Q: The target is a bacterial WYL domain-containing protein, with the sequence MQRQALPPDFEETRDTTAQDLESVPDINLDAVHMLERCMAEYHIAEVDYAEPDDRPATIRIRPAFIRTSKARNLVAWGFPVGADHWIDLRLDRIRDVRDTGEVFQPRW

The starting minibinder is SRYDEYLRNFMRGEYPGAPESKIDEAMRAFAEILRRADEAAASGEDVDDDAVNRELFDALDRILRA

Folding the sequences together gives this model.
Amino acid sequence: MQRQALPPDFEETRDTTAQDLESVPDINLDAVHMLERCMAEYHIAEVDYAEPDDRPATIRIRPAFIRTSKARNLVAWGFPVGADHWIDLRLDRIRDVRDTGEVFQPRW
Amino acid sequence: SRYDEYLRNFMRGEYPGAPESKIDEAMRAFAEILRRADEAAASGEDVDDDAVNRELFDALDRILRA
């Protein structure tokens, strides 16, 4: 019943990625912030990722956006370097992110 | 939100020439798919994240394809 007084079109309260990230204790926040920087700068990101069987992988990706959800694992979407299809990376499996500094021209 | 703007920028780049009215339609479809997935997960259903992501991609392609 008691809600925020803001009207339903207040988009700023729906920017929940930072709030969701703080509520998920297994996420490396420094890595996610670096990924957000790569998205904003159109830089290729180099991501150290834990595959489902804990096998380590390093993925070079052109990051596009982060999908947030209160009931589900948070994911980042992007195009791996050399690919023309999407992948998603679970944020709780991202171990490290490095900004390569390589600028990509987004198809988007 | 800034994440909504990232998604809109992605749509504009992947589907150049798409009118903003179609971008808005795609944003609503994206939100509906995620809302349904969140509701299913919250009710205890076993939601397949890969299937949700494919549905999101297919919806964008269906709405924005020139």
């Amino acid at each position: 019943m008691q809600r925020q007084a803001l009207p339903p079109d207040f988009e700023e309260t729906r920017d929940t990625t930072a709030q969701d990230l703080e509520s998920v204790p297994d996420i490396n926040l420094d890595a996610v912030h670096m990924l957000e920087r790569c998205m904003a700068e159109y830089h290729i990101a180099e991501v150290d990722y834990a595959e489902p069987d804990d096998r380590p992988a390093t993925i070079r990706i052109r990051p596009a956006f982060i999908r947030t959800s209160k009931a589900r694992n948070l994911v980042a979407w992007g195009f791996p370097v050399g690919a023309d299809h999407w992948i998603d990376l679970r944020l709780d499996r991202i171990r490290d992110v490095r900004d390569t500094g390589e600028v990509f021209q987004p198809r988007w | 939100s800034r994440y909504d703007e990232y998604l809109r920028n992605f749509m504009r780049g992947e589907y150049p020439g798409a009118p903003e009215s179609k971008i808005d339609e795609a944003m609503r479809a994206f939100a509906e798919i995620l809302r349904r997935a969140d509701e299913a997960a919250a009710s205890g259903e076993d939601v397949d994240d890969d299937a949700v992501n494919r549905e999101l991609f297919d919806a964008l392609d269906r709405i924005l394809r020139a």

A: All the structures here, and every change in binding, come from computation rather than measurement.

Q: The first round tries F57R/L60F in the binder's third helix. What happens?

A: The pair is predicted to boost binding. The starting design cannot be placed reliably on the target, whereas now R57 lies against the target's H85 and F60 against its W86. A phenylalanine ring plausibly suits a tryptophan neighbor, though the two mutations share the credit. This design becomes the reference, the one to beat.

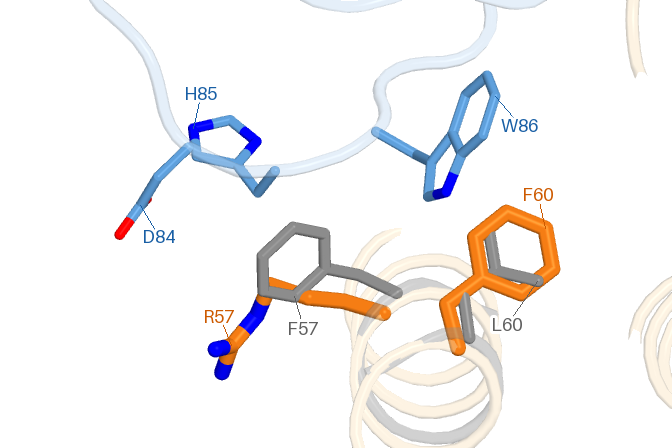
F57R/L60F beside the target's D84, H85 and W86, with old side chains gray, new ones orange and target residues blue. In every panel, a dashed line is a polar contact in that particular model; some don't hold up in repeat predictions, and the text doesn't count them.

Q: What about F10Y, in the first helix?

A: It scores far below the reference. The binder's F10 nestles among the target's A64, F79, W86 and F104, and with tyrosine the complex becomes uncertain. That greasy pocket probably has neither room nor a partner for a hydroxyl.

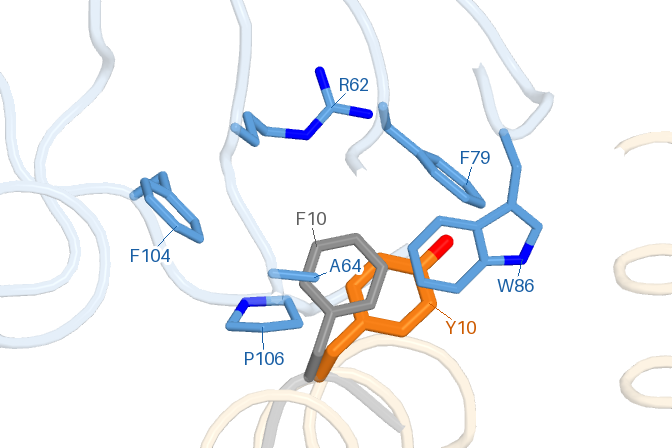
F10Y with the target's A64, F79, W86 and F104.

Q: And D49M, in the third helix?

A: This is predicted to be very harmful, leaving no dependable binding mode. The binder's D49 sits near the target's D88, so removing its charge might have relieved a repulsion. The contacts don't explain the result.

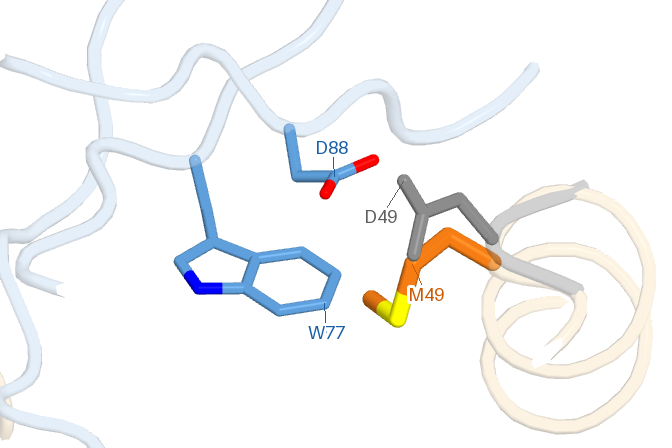
D49M near the target's W77 and D88.

Q: How does D38F fare in the second helix?

A: Predicted binding falls sharply. The binder's D38 forms a salt bridge with the target's R67 and a hydrogen bond with its S69. Phenylalanine can make neither, which may be why the variant finds no clear position.

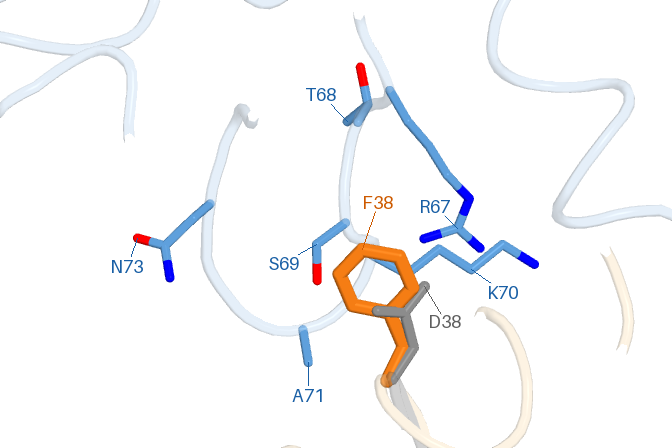
D38F among the target's R67, S69, K70 and A71.

Q: Next comes Y3V/L7I/R28V.

A: The trio scores well below the reference, with no trustworthy placement. In the reference, Y3 touches the target's T17, M39, F65 and I66 and hydrogen-bonds to its E36. The binder's L7 also meets that F65, while R28 has no consistent partner. Losing the tyrosine is a likely cost, but all three new residues are beta-branched and could also weaken the helices.

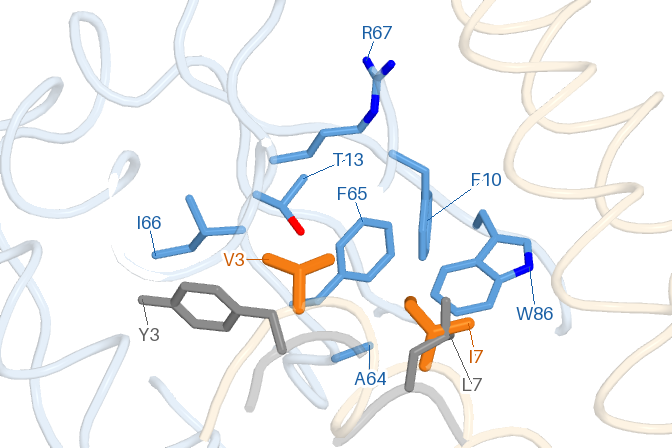
Y3V and L7I near the target's A64, F65 and I66.

Q: What does E32Y/E45P/F60L do?

A: It is predicted to diminish binding greatly, and the docking becomes unreliable. The binder's E32, in the second helix, and E45, in a loop, have no lasting contacts, but F60 leans on the target's W86. Giving up that ring may matter, although the new tyrosine or proline could be responsible too.

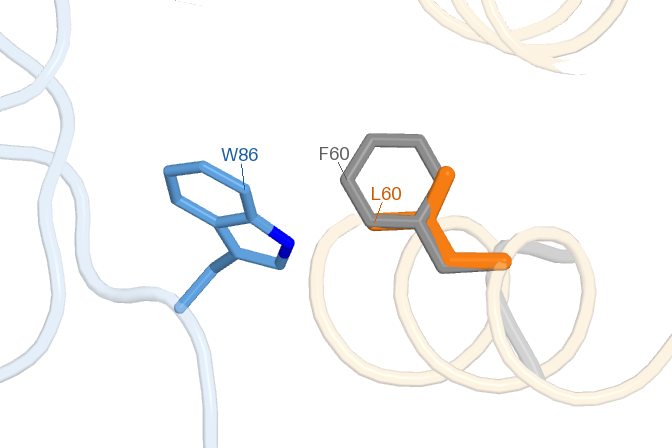
F60L next to the target's W86.

Q: And M11L/F30M/D61E, one mutation in each helix?

A: Together they score above the reference and replace it. L11 reaches the target's W86, which M11 did not steadily do. M30 keeps the old phenylalanine's contact with the target's F65 but lets go of W86, so two binder positions effectively trade that partner. Position 61 stays unengaged, and the backbone of the binder's G13 gains a hydrogen bond to the target's Q105. No single mutation can be credited.

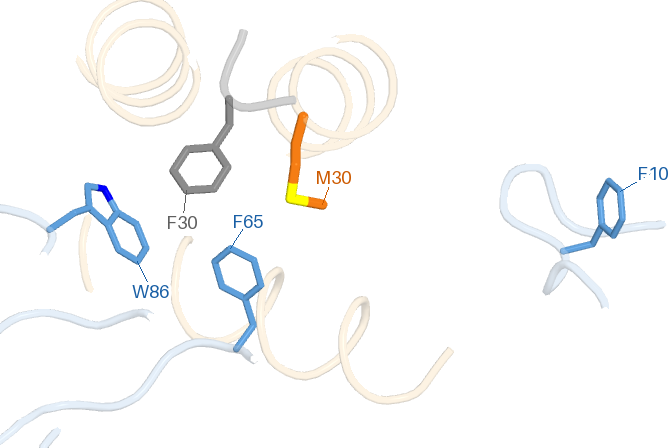
F30M with the target's F10, F65 and W86.

Q: What comes of R12H/A18V/L56D?

A: The set is predicted to be helpful and is carried forward. In the third helix, L56 rested against the target's W77, whereas D56 forms a salt bridge with its R67, and the binder's M30 now reaches W77. Position 12 only grazes the target before and after, and loop position 18 stays clear. The new charge pair is the likeliest contributor, though it is not tested alone.

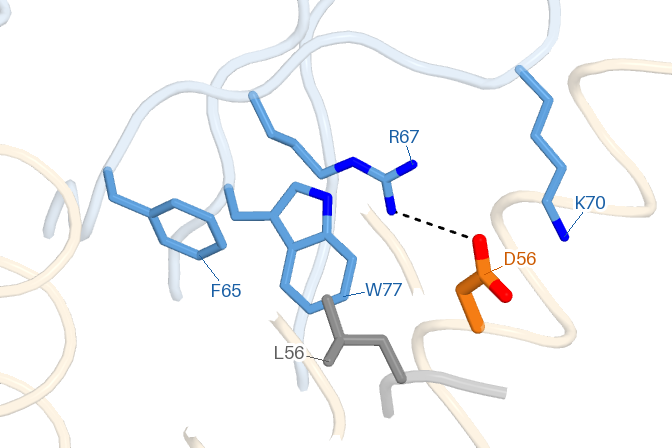
L56D beside the target's R67 and W77.

Q: How about E14M, in the first helix?

A: It lands far below the reference. Methionine preserves the contact with the target's F79 but loses the glutamate's salt bridge to its R62. That bridge seems to be worth more than any relief from the nearby negative charge of the target's D84.

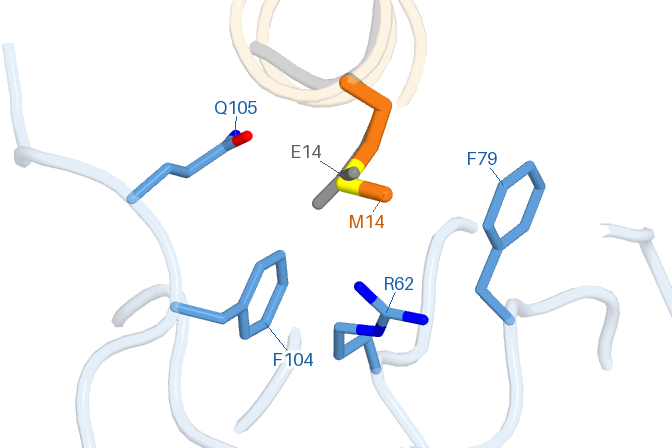
E14M with the target's R62 and F79.

Q: And L7F?

A: A large loss of binding is predicted. Leucine touches the target's F65, and phenylalanine adds its A64, but the binder moves. Its R2 loses a salt bridge to the target's E36, and its Y3 leaves the target's T17. The larger ring may be pushing the start of the first helix out of place.

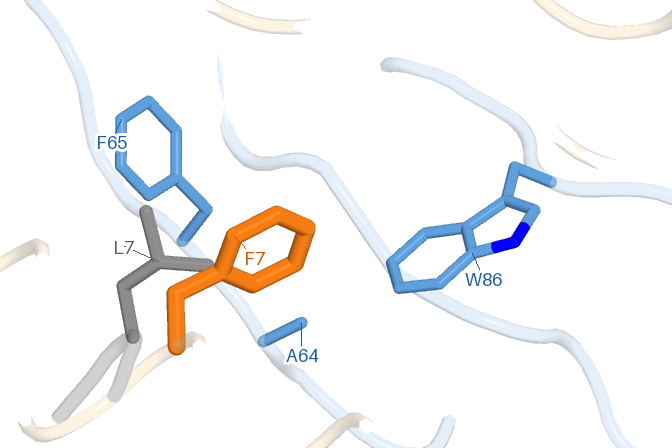
L7F near the target's A64, F65 and W86.

Q: What if R57F restores the original residue there?

A: That is predicted to be strongly harmful. In the reference, R57 lies along the target's W77, W86 and I87, hydrogen-bonds to the W86 backbone and forms a salt bridge with D88. Phenylalanine keeps only the contacts with the two tryptophans, and the binder's L11 and Y15 lose contacts as it repositions. The site appears to want a positive tip as well as a nonpolar stem.

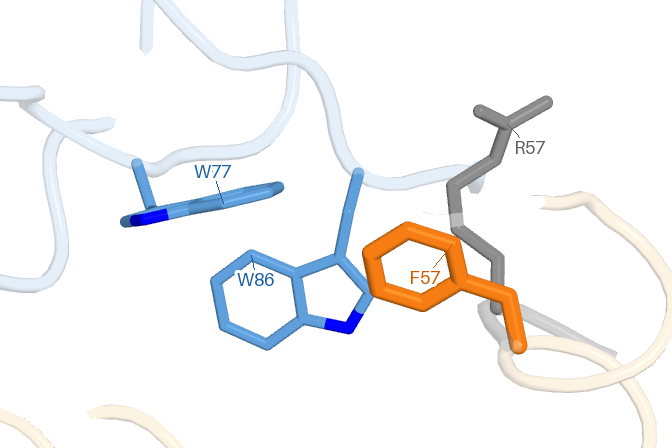
R57F against the target's W77 and W86.

Q: What is the result of A31S, in the second helix?

A: It scores above the reference and takes its place. Neither alanine nor serine holds a steady contact in this comparison, so local chemistry doesn't explain the gain. The binder does settle differently: its M30 trades the target's W77 for R67, and its D38 touches the target's K70 and hydrogen-bonds to the A71 backbone.

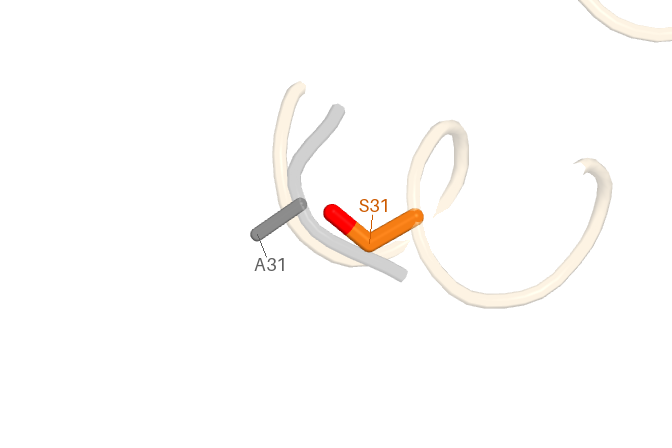
A31S, with no target residue close enough to be drawn.

Q: Next is Y3E/H12R/R57M.

A: This combination is predicted to diminish binding severely. E3 loses the tyrosine's contacts with the target's E36, F65 and I66, perhaps repelled by E36. M57 still meets the target's tryptophans and adds F65, but cannot pair with D88. R12 gains a contact with the target's W108. The binder moves, and either of the two losses could account for the drop.

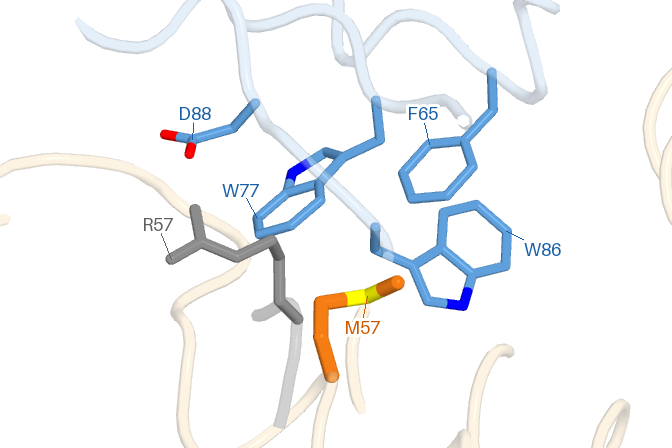
R57M with the target's F65, W77, W86 and D88.

Q: And Y3R/M30K/D56L?

A: The variant scores far below the reference, despite two new salt bridges, from R3 to the target's E36 and from K30 to its D15. Position 3 gives up the target's F65 and I66, while L56 keeps W77 but forfeits the salt bridge to R67. As the binder slides, its D38 and N53 lose hydrogen bonds too. The new charge pairs apparently cannot make up for all this.

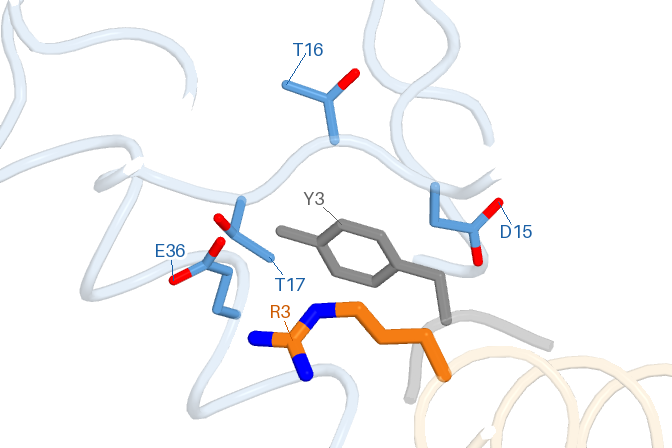
Y3R near the target's D15, T17 and E36.

Q: How does Y3V/A37R/D38S do?

A: It is predicted to be very harmful, and no convincing complex emerges. The mutations remove the Y3 ring and the D38 carboxylate, which hydrogen-bonds to the backbone of the target's K70 and A71. They also put a bulky positive residue where A37 just brushes that loop. Any of these could contribute.

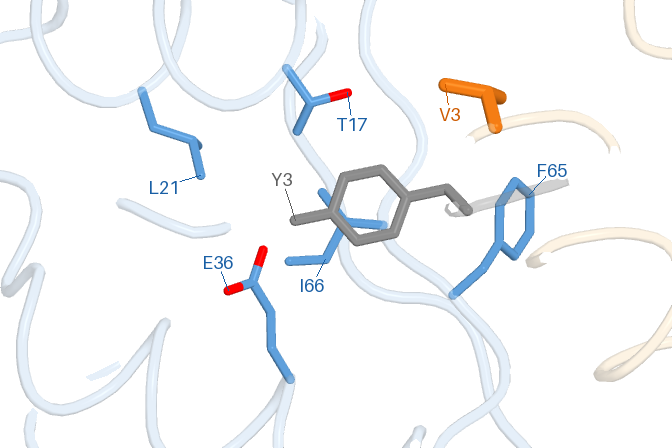
Y3V with the target's L21, E36, F65 and I66.

Q: What about Y3R by itself?

A: Alone, it also scores far below the reference. Arginine hydrogen-bonds to the backbone of the target's I66, but the tyrosine's packing and its bond to E36 are gone, and the binder's Y6 and N9 rearrange. This isolates position 3 and suggests that a long polar side chain cannot stand in for the ring and its hydroxyl.

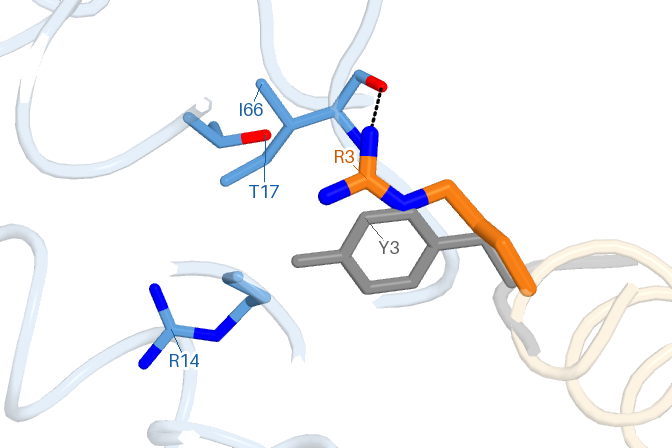
Y3R beside the target's R14, T17 and I66.

Q: And Y6L/G13S/E14D, all in the first helix?

A: Predicted binding drops steeply, and the binder's position becomes uncertain. In the reference, Y6 covers the target's M39 and A40, G13 has no regular partner, and E14 pairs with the target's R62. Leucine offers less surface and aspartate less reach, but their effects cannot be separated from that of the serine.

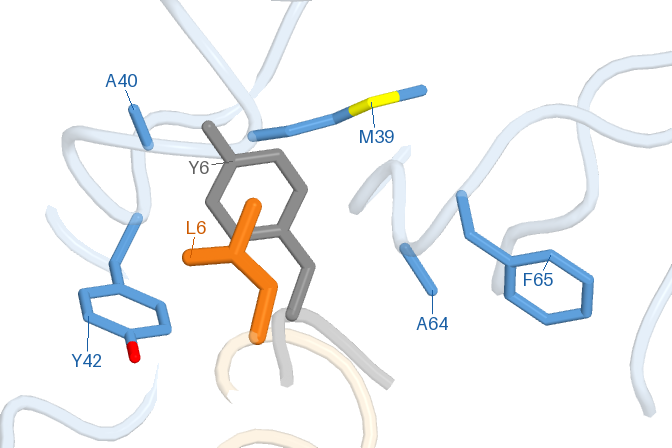
Y6L near the target's M39, A40 and Y42.

Q: What does G13D do?

A: It is predicted to be highly harmful, again without a reliable placement. The glycine has no steady contact to lose, so the contacts don't explain this. It lies near the target's tail, where a side chain may simply not fit.

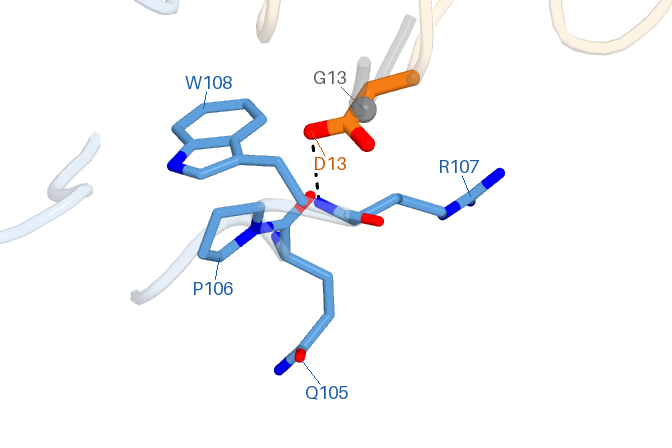
G13D by the target's Q105, P106, R107 and W108.

Q: And R57K?

A: Lysine is predicted to boost binding and becomes the reference. It retains the arginine's contacts with the target's W77 and W86 and the salt bridge to D88, while also fitting against I87 and D88. Elsewhere, the binder's Y3 reaches the target's T68 and its M30 regains W77. The slimmer side chain may fit more snugly while supplying the charge that phenylalanine and methionine lack.

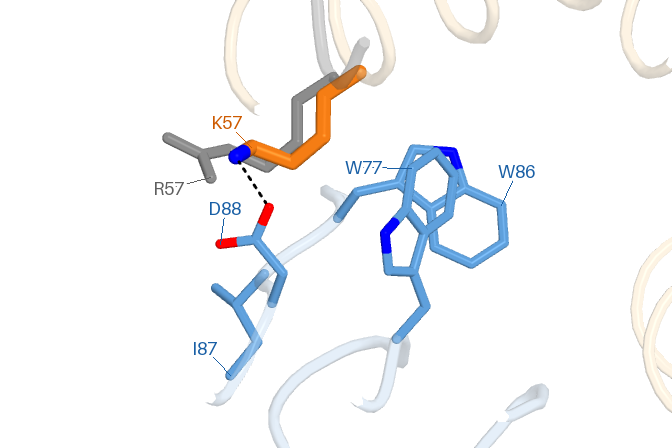
R57K among the target's W77, W86, I87 and D88.

Q: Which design is the best overall?

A: The one carrying F57K/L60F/M11L/F30M/D61E/R12H/A18V/L56D/A31S relative to the start. It scores far above the starting design, and its interface is predicted with confidence. Its sequence is SRYDEYLRNFLHGEYPGVPESKIDEAMRAMSEILRRADEAAASGEDVDDDAVNREDKDAFERILRA

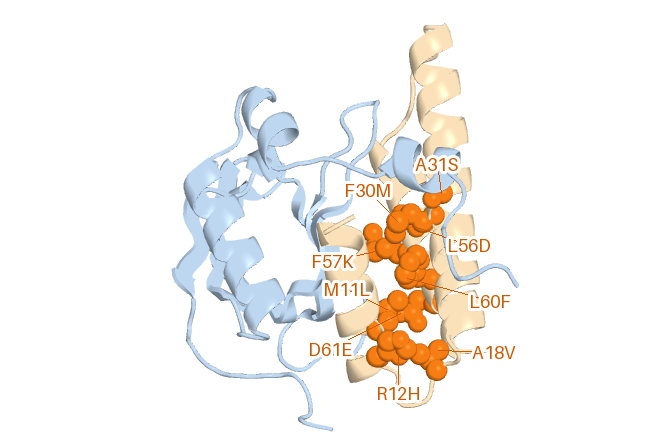
The whole final complex, with the target pale blue, the binder pale orange and side chains that differ from the start as orange spheres.

Q: What does this target want from a binder?

A: The predictions favor nonpolar cover for the target's strands, ringed by well-placed polar partners. In the binder's first helix, that means tyrosine at 3, against the target's F65 and I66 and hydrogen-bonded to E36; leucine at 7, also on F65; and phenylalanine at 10, in the pocket formed by A64, F79, W86 and F104. The binder's Y6, L11, M30 and F60 extend the cover over the target's M39, F65, W77 and W86, although they are only tested in combinations.

Around this, they favor glutamate at binder position 14 for the target's R62, aspartate at 38 for its K70 and A71 loop, and probably aspartate at 56 for its R67. Position 57 does best with a long positive side chain, preferably lysine, that crosses the target's tryptophans to reach D88. Glycine at 13, serine at 31 and aspartate at 49 are also favored, for less clear reasons, though in the final model S31 hydrogen-bonds to the target's R14.

The changes to avoid, by these predictions, are replacing the binder's Y3, enlarging position 7, adding a hydroxyl at 10, placing an acid at 13, and swapping the charges at 14, 38, 49 or 57 for hydrophobic side chains.